Minibinder design against N-acetylglutamate synthase

The target was a GNAT-family N-acetylglutamate synthase from Erythrobacteraceae, possibly a single domain of it.

Target sequence: MTSIIEASLADAAEIKLLIESAYRGDSARQGWNHEADLLDDERTSLEEIERLIKDEKVSFQVARGDAGAPTGCVAVTQLDATCGYLGMLCVAPTMQSGGLGGMLLEAAELAALKRGIETLEMTVITQRSSLISWYERRGYERTGETRPFPVPRDPPLEFAVLAKRLANT

Starting binder sequence: MSDDDMEFQGLEVFQERVGDNTLSLQIMKARDSDGEESYNASPTISGSDLSDEEKKEIFAKHAPKMNKALDLVLKQ

Predicted complex (target, then binder):
């Protein structure tokens, strides 16, 4: 059974392990030589996770399976009174849930509704993909806006903005 | 038609504290029923006090590390 609930400060240490294990999944770690050591400074501190859990603008939710350890997470950040942003979707690389991403999305939408958010948006790299179709089947629509991928790179990337109205207008 | 068979794997490949904010990069890999893979990359800065210009500067400053992490994980 999978539960998805708002994180509490007592969950912070286990959420840190989830994020690190998602980063270090078996296939990624076995395929990496020493490049992972160059990323050591990028690890999340316990304090930063605790700040996210305490942030009144953020709904931070954690999924747990039968073993009790976290298997995924998702965040909704309130941008203004009626608009929220979906981010930090993370599924443990060893987790074989077949749909945990969808359950996390539904939990994020319910959490957004409880906070009075009427429109939930996200950004997706603007290549044609089954990921965009996956969101569209769940009621998300392209807004027509594009945003530059904020990290400079060559060649450049762009985001499409997808949005869903969670309540009747 | 078989899009409900989509598998998701989320990876956070970079996270770094910048002042009172957290800079992160997540990859979501998705695999459809034909075995084709796609990805999304989600760079973010948590925090409410940064201007758009300040965020742009932080992303530019950390771009080499972030792009290296992205390229390493995707292994083309």

All structures and effects on binding below were computational predictions, not measurements.

1. The binder replacements M6Q, F8Y, L11A and L70I were together predicted to be harmless. Positions 6 and 8 gave up their packing on target Trp134, but in a shifted pose Ala11 reached target Met88 and Ile70 met target Phe149 and Val151. Gains may have offset losses, and the starting design remained the incumbent.

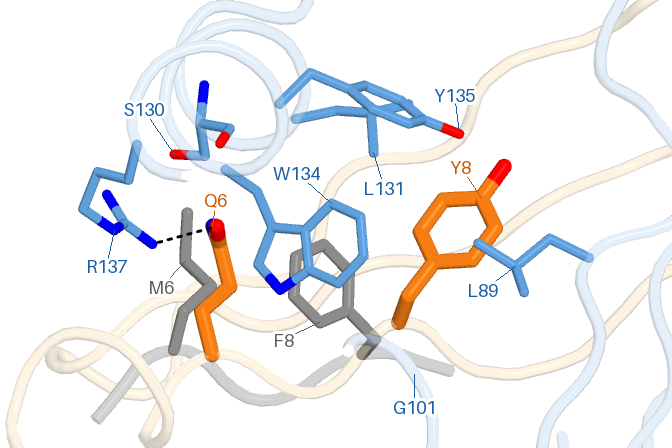
F8Y and M6Q near target Ser130, Leu131 and Trp134, with old side chains gray, new ones orange and target residues blue. The close-ups each come from a single predicted structure, whose polar contacts are dashed; a bond that most other predictions lack is treated as absent in the text.

2. With T22E and D71G, predicted binding was far weaker, and no reliable pose emerged. Binder Thr22 had hydrogen-bonded to target Glu48, and Asp71 in the binder's helix had formed a salt bridge with target Arg153. Placing one acid beside another and removing that bridge could each have contributed.

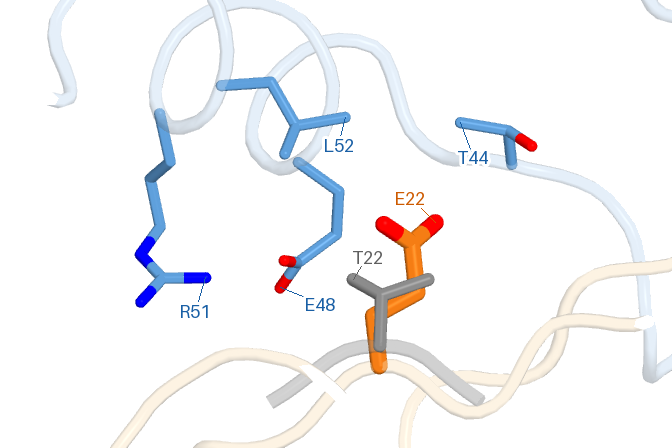
T22E laid onto the earlier pose, with target Thr44, Glu48 and Arg51.

3. F8V with N67Q gave a much poorer predicted binder that could not be placed with confidence. Binder Phe8 had rested on target Leu131 and Trp134, while binder Asn67 had hydrogen-bonded to target Arg153 and the Pro152 backbone. Valine may have been too short, or glutamine too long, to preserve these contacts.

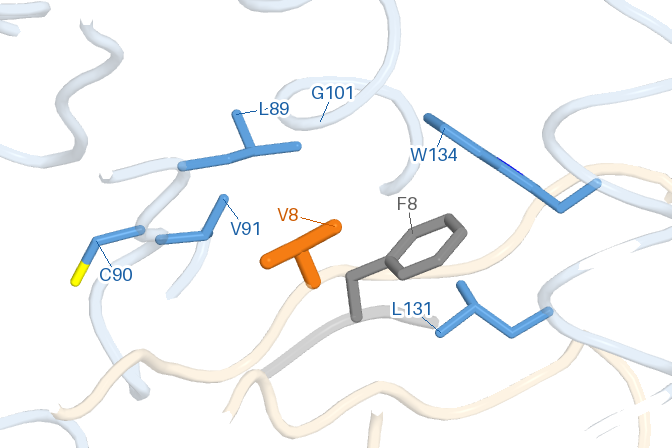
F8V with target Leu89, Val91, Leu131 and Trp134.

4. S42E and F59Y were predicted to be helpful and were carried forward. Glu42, in the binder's third strand, only grazed target Tyr85, while Tyr59 in the helix kept the old ring's packing on target Pro150 and Val151. Elsewhere, binder Ser46 gained a hydrogen bond to target Glu48. The replaced residues' own contacts explained little of the improvement.

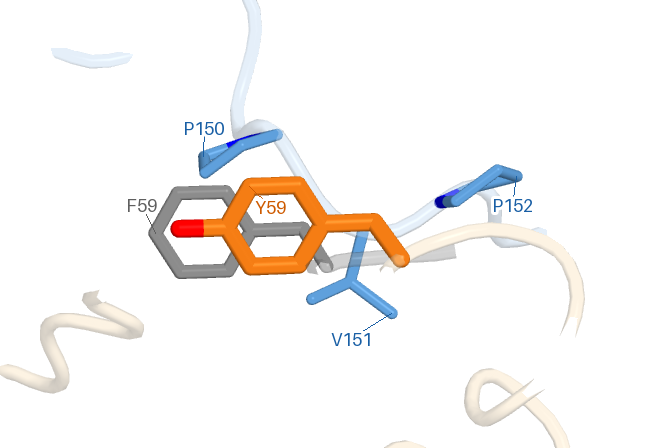
F59Y with target Pro150, Val151 and Pro152.

5. Q26F with L72I scored above the incumbent and took its place. In the binder's second strand, Gln26 had by now only brushed target Met88, whereas Phe26 packed against both Met88 and Ile19. Binder Ile72 lost the leucine's contact with target Trp32. Covering a nonpolar patch with an aromatic ring was the likelier benefit, though neither replacement was tested alone.

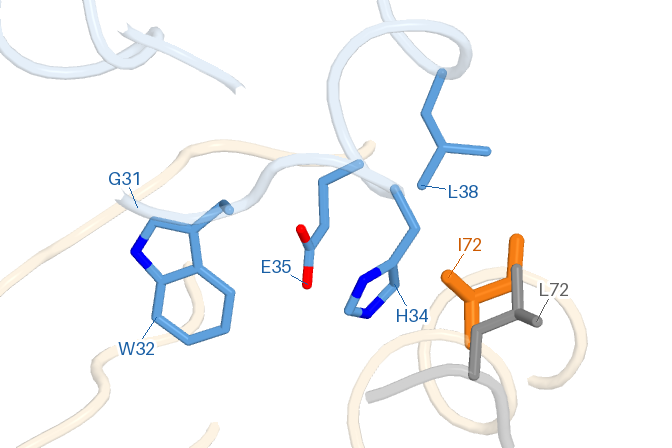
L72I with target Trp32, Glu35 and Leu38.

6. D3V, G10P, Y59F and N67S were jointly predicted to be very damaging. Binder Val3 lost the salt bridge to target Arg137, Phe59 no longer reached target Val151, and Ser67 bonded to target Arg153 but not Pro152. Binder Pro10 gained packing on target Ile19, Ala22 and Cys90, yet the pose moved. Proline lacks a backbone NH and may have distorted the first strand.

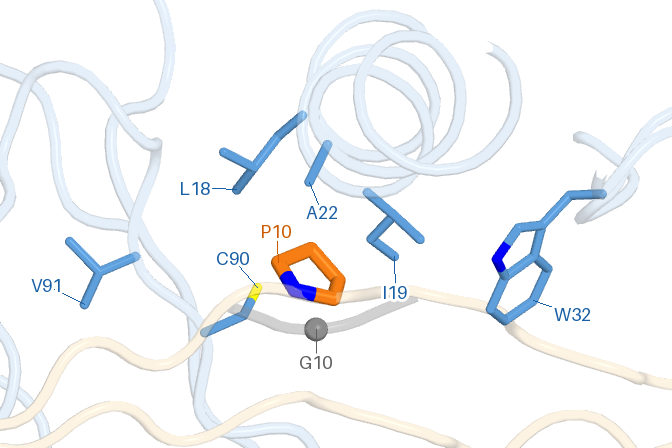
G10P with target Ile19, Ala22 and Cys90.

7. The combination L11N, F26K, P43V and L70Q scored far below the incumbent. Binder position 11 traded target Trp32 for Cys90, and Lys26 kept target Met88 but lost Ile19. Binder Val43 and Gln70 retained their predecessors' partners, including target Phe149. Putting polar side chains on nonpolar surfaces plausibly accounted for part of the loss.

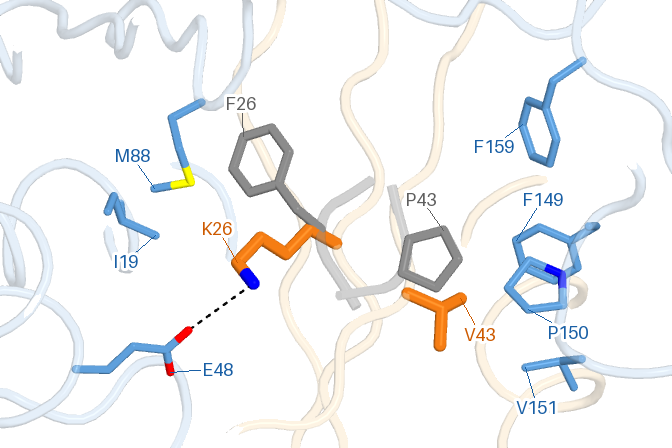
P43V and F26K with target Ile19, Met88, Phe149, Pro150 and Val151.

8. After S38L and Y59E, predicted binding was much weaker. Binder Ser38 had lain against target Thr126, whereas Leu38 merely skimmed target Arg128. Binder Glu59 still touched target Pro150 and Val151, but a charged group was presumably a poor substitute for a ring there. Contacts can persist while their chemistry worsens.

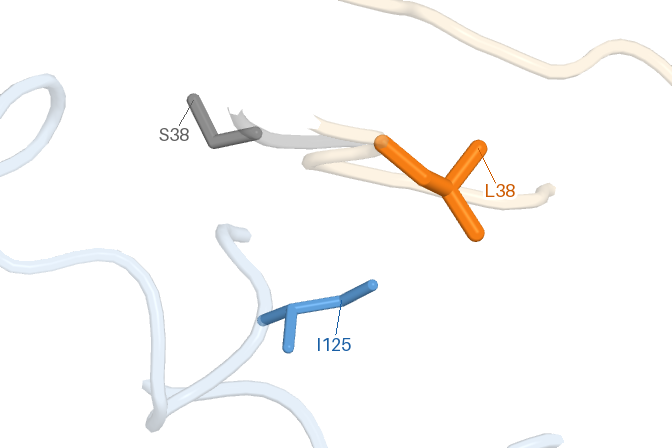
S38L with target Ile125, the old binder laid onto the new pose.

9. D4W and M6N, both in the binder's N-terminal loop, were predicted to be harmful. Trp4 found target Ser97, but Asn6 lost the methionine's packing on target Ser130 and Trp134. That packing had also vanished in trial 1 without a net penalty, so it was at best a partial explanation.

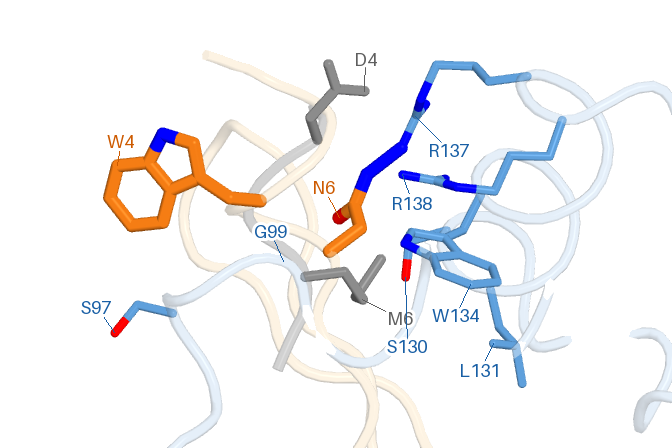
D4W and M6N with target Ser97, Ser130, Trp134 and Arg138.

10. D4T, D20V, A69G and L70R produced a far poorer predicted binder, with no dependable pose. Of the original binder residues, only Leu70 had made firm contact, with target Phe149. Arginine there might have been repelled by nearby target Arg153, and Gly69 might have loosened the binder's helix.

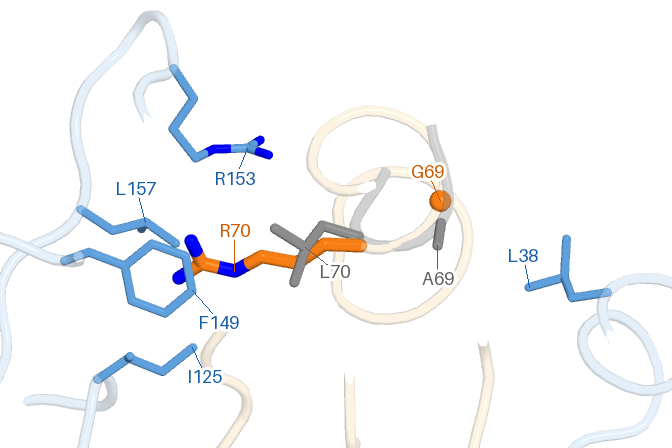
L70R and A69G laid onto the earlier pose, with target Leu38, Phe149 and Arg153.

11. F8V with D32Y scored below the incumbent. Binder Tyr32 added packing on target Trp134 and hydrogen bonds to the backbone of target Ser130 and Leu131. However, binder Phe8 had filled a site lined by target Leu89, Val91, Gly101, Leu131 and Trp134, of which Val8 reached only Val91. As in trial 3, valine seemed too small.

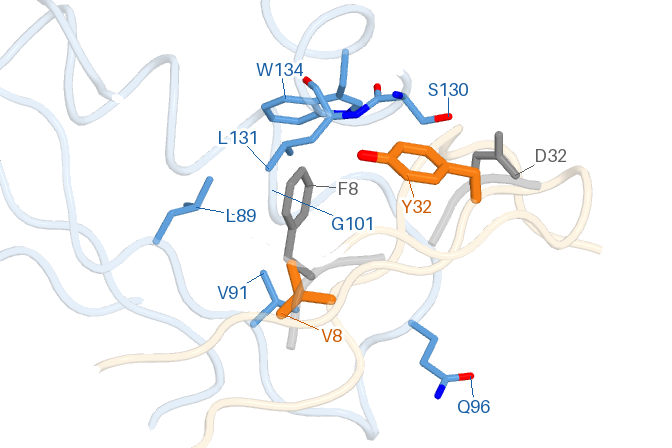
F8V and D32Y with target Leu89, Val91, Ser130, Leu131 and Trp134.

12. K29R and L70P were predicted to be severely damaging, leaving the pose uncertain. Binder Lys29 had made no lasting contact, while Leu70 had packed on target Phe149. Proline within the helix was the stronger suspect, because it interrupts backbone hydrogen bonding.

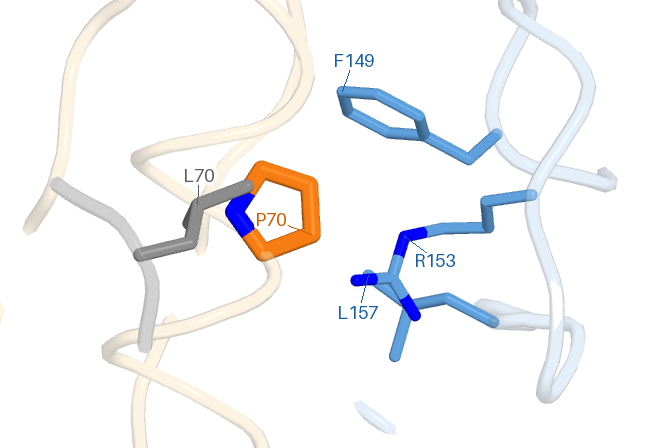
L70P with target Phe149, Arg153 and Leu157.

13. For F26I with P43Y, predicted binding was far weaker and no convincing complex formed. Binder Phe26 had covered target Ile19 and Met88, and binder Pro43 had nestled against target Phe149, Pro150 and Val151. Isoleucine may have lacked the ring's reach, and tyrosine may have crowded the proline's site.

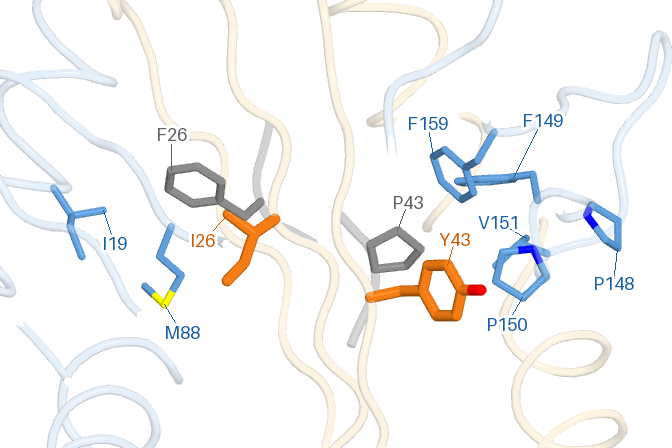
P43Y and F26I with target Ile19, Met88, Phe149, Pro150 and Val151.

14. A30K and A41P scored well below the incumbent. Both added contacts: binder Lys30 reached target Trp134 and the Ser130 backbone, and binder Pro41 reached target Ile125. Meanwhile binder Phe8, Met28 and Pro43 lost contacts with target Gln96, Leu131 and Val151, respectively. The new residues may have disturbed the seating of the binder's sheet.

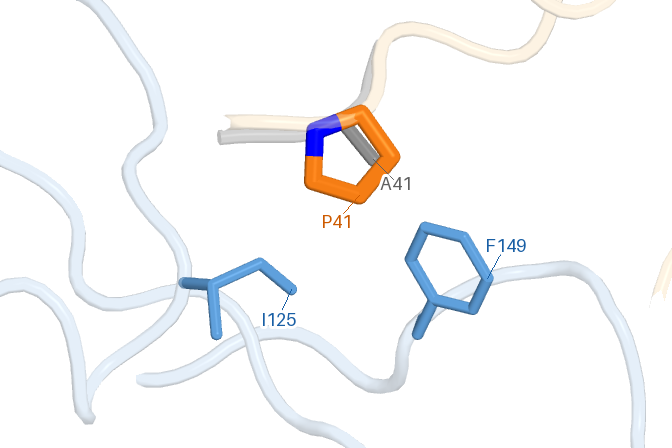
A41P with target Ile125 and Phe149.

15. D5L, L11E, Y39I and P43R were predicted to be very harmful, and no trustworthy pose resulted. Binder Asp5 had lacked a steady partner, and Tyr39 had bonded to target Thr126 through the backbone. Binder Leu11 and Pro43 had packed on target Trp32 and the Phe149 loop, respectively, nonpolar sites probably ill suited to charge.

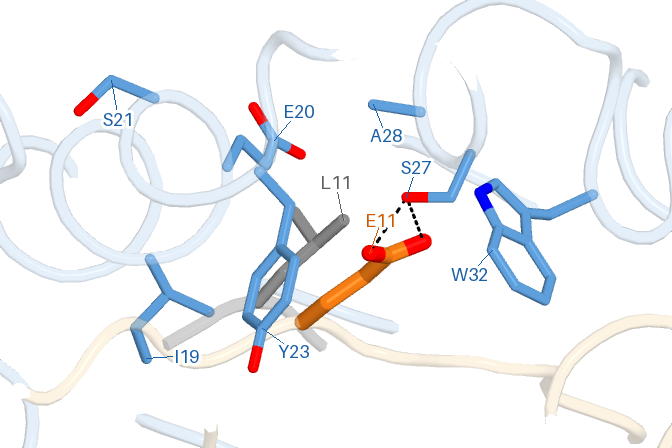
L11E with target Glu20, Tyr23 and Trp32.

16. L25M with N40Q gave a better predicted binder, which became the incumbent. Binder Met25 reached target Phe149, where leucine had made no stable contact. Binder Gln40 gave up a hydrogen bond to the target Ile125 backbone but kept the one to Thr123, packed on Leu131 and Tyr135, and hydrogen-bonded to Tyr135. Binder Tyr39 now paired backbones with target Ile125. Extra reach at either position may have helped.

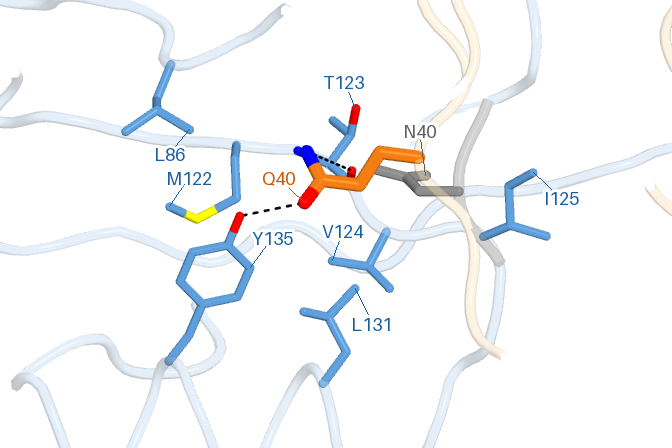
N40Q with target Thr123, Val124, Ile125, Leu131 and Tyr135.

17. F8M, E12L, E37R and V73A were predicted to be advantageous and were kept. Binder Met8 preserved packing on target Leu89 and Trp134 and the backbone bonds to Val91 and Gln96. Where binder Glu12 had only grazed target Ile19, Leu12 paired backbones with it and packed on Ile19 and Leu39. Binder Arg37 had no steady partner, and Ala73 lost target Trp32. The contacts pointed to Leu12, without isolating it.

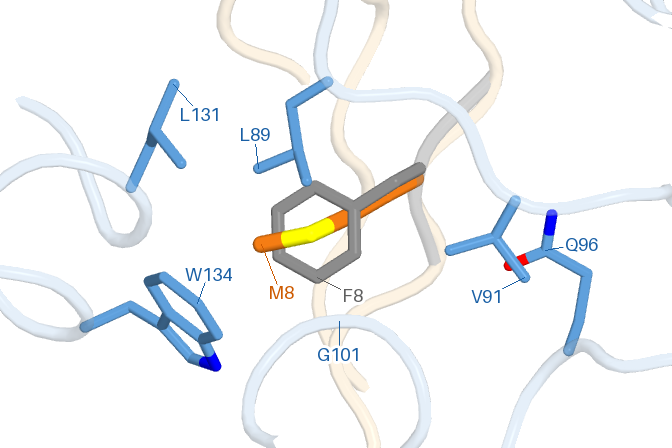
F8M with target Leu89, Val91, Gln96 and Trp134.

18. With M8F and G10M, predicted binding was weaker. Binder Phe8 touched more of its site than methionine had, and Met10 packed on target Ile19, Met88 and Cys90. Yet binder Leu11 lost target Trp32, and Leu12 lost its hold on target Ile19. As with proline in trial 6, a side chain at position 10 may have displaced the strand.

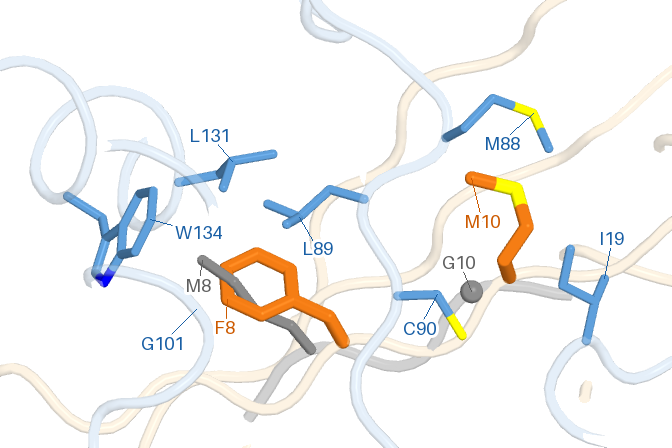
M8F and G10M with target Ile19, Met88, Leu89, Cys90 and Trp134.

The best design overall came from trial 17 and carried F8M, E12L, L25M, Q26F, E37R, N40Q, S42E, F59Y, L72I and V73A. It was a far better predicted binder than the start, with a confidently modelled interface.

Final binder sequence: MSDDDMEMQGLLVFQERVGDNTLSMFIMKARDSDGERSYQAEPTISGSDLSDEEKKEIYAKHAPKMNKALDIALKQ

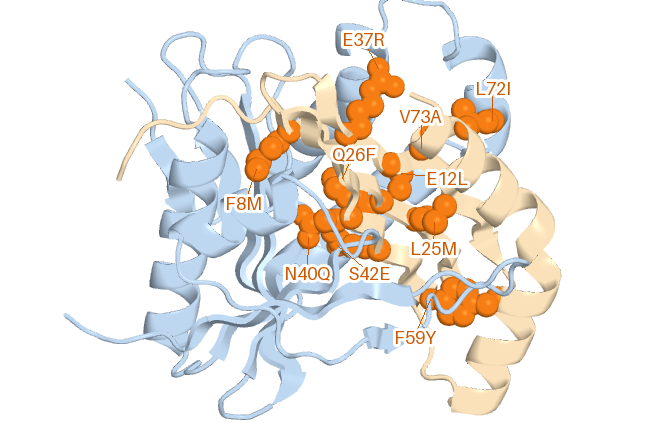
The final complex, with the target pale blue, the binder pale orange and side chains differing from the start as orange spheres.

The predictions favored a binder sheet that combined nonpolar packing with backbone hydrogen bonds, although grouped replacements left each individual preference an inference. Binder position 8 suited a large side chain, methionine or phenylalanine, against target Leu89 and Trp134, with room left by Gly10. Binder Leu12 and Phe26 covered target Ile19, and Leu11 met target Trp32. Binder Tyr39 paired backbones with target Ile125, while the long amide of Gln40 reached target Tyr135.

The target loop from Phe149 to Arg153 favored nonpolar or aromatic partners at binder Met25, Pro43, Tyr59 and Leu70, with Asn67 and Asp71 supplying polar contacts to Arg153. Elsewhere, binder Asp4 complemented target Arg137 and Arg138, and binder Thr22 offered a hydroxyl to target Glu48.

The predictions disfavored designs with valine at binder position 8, a residue larger than glycine at 10, an acid at 22 or 59, polar or charged residues at 70, substitutes for Pro43 or Asn67, or new prolines in the strands or helix. Added contacts were generally a poor bargain when they unseated established ones.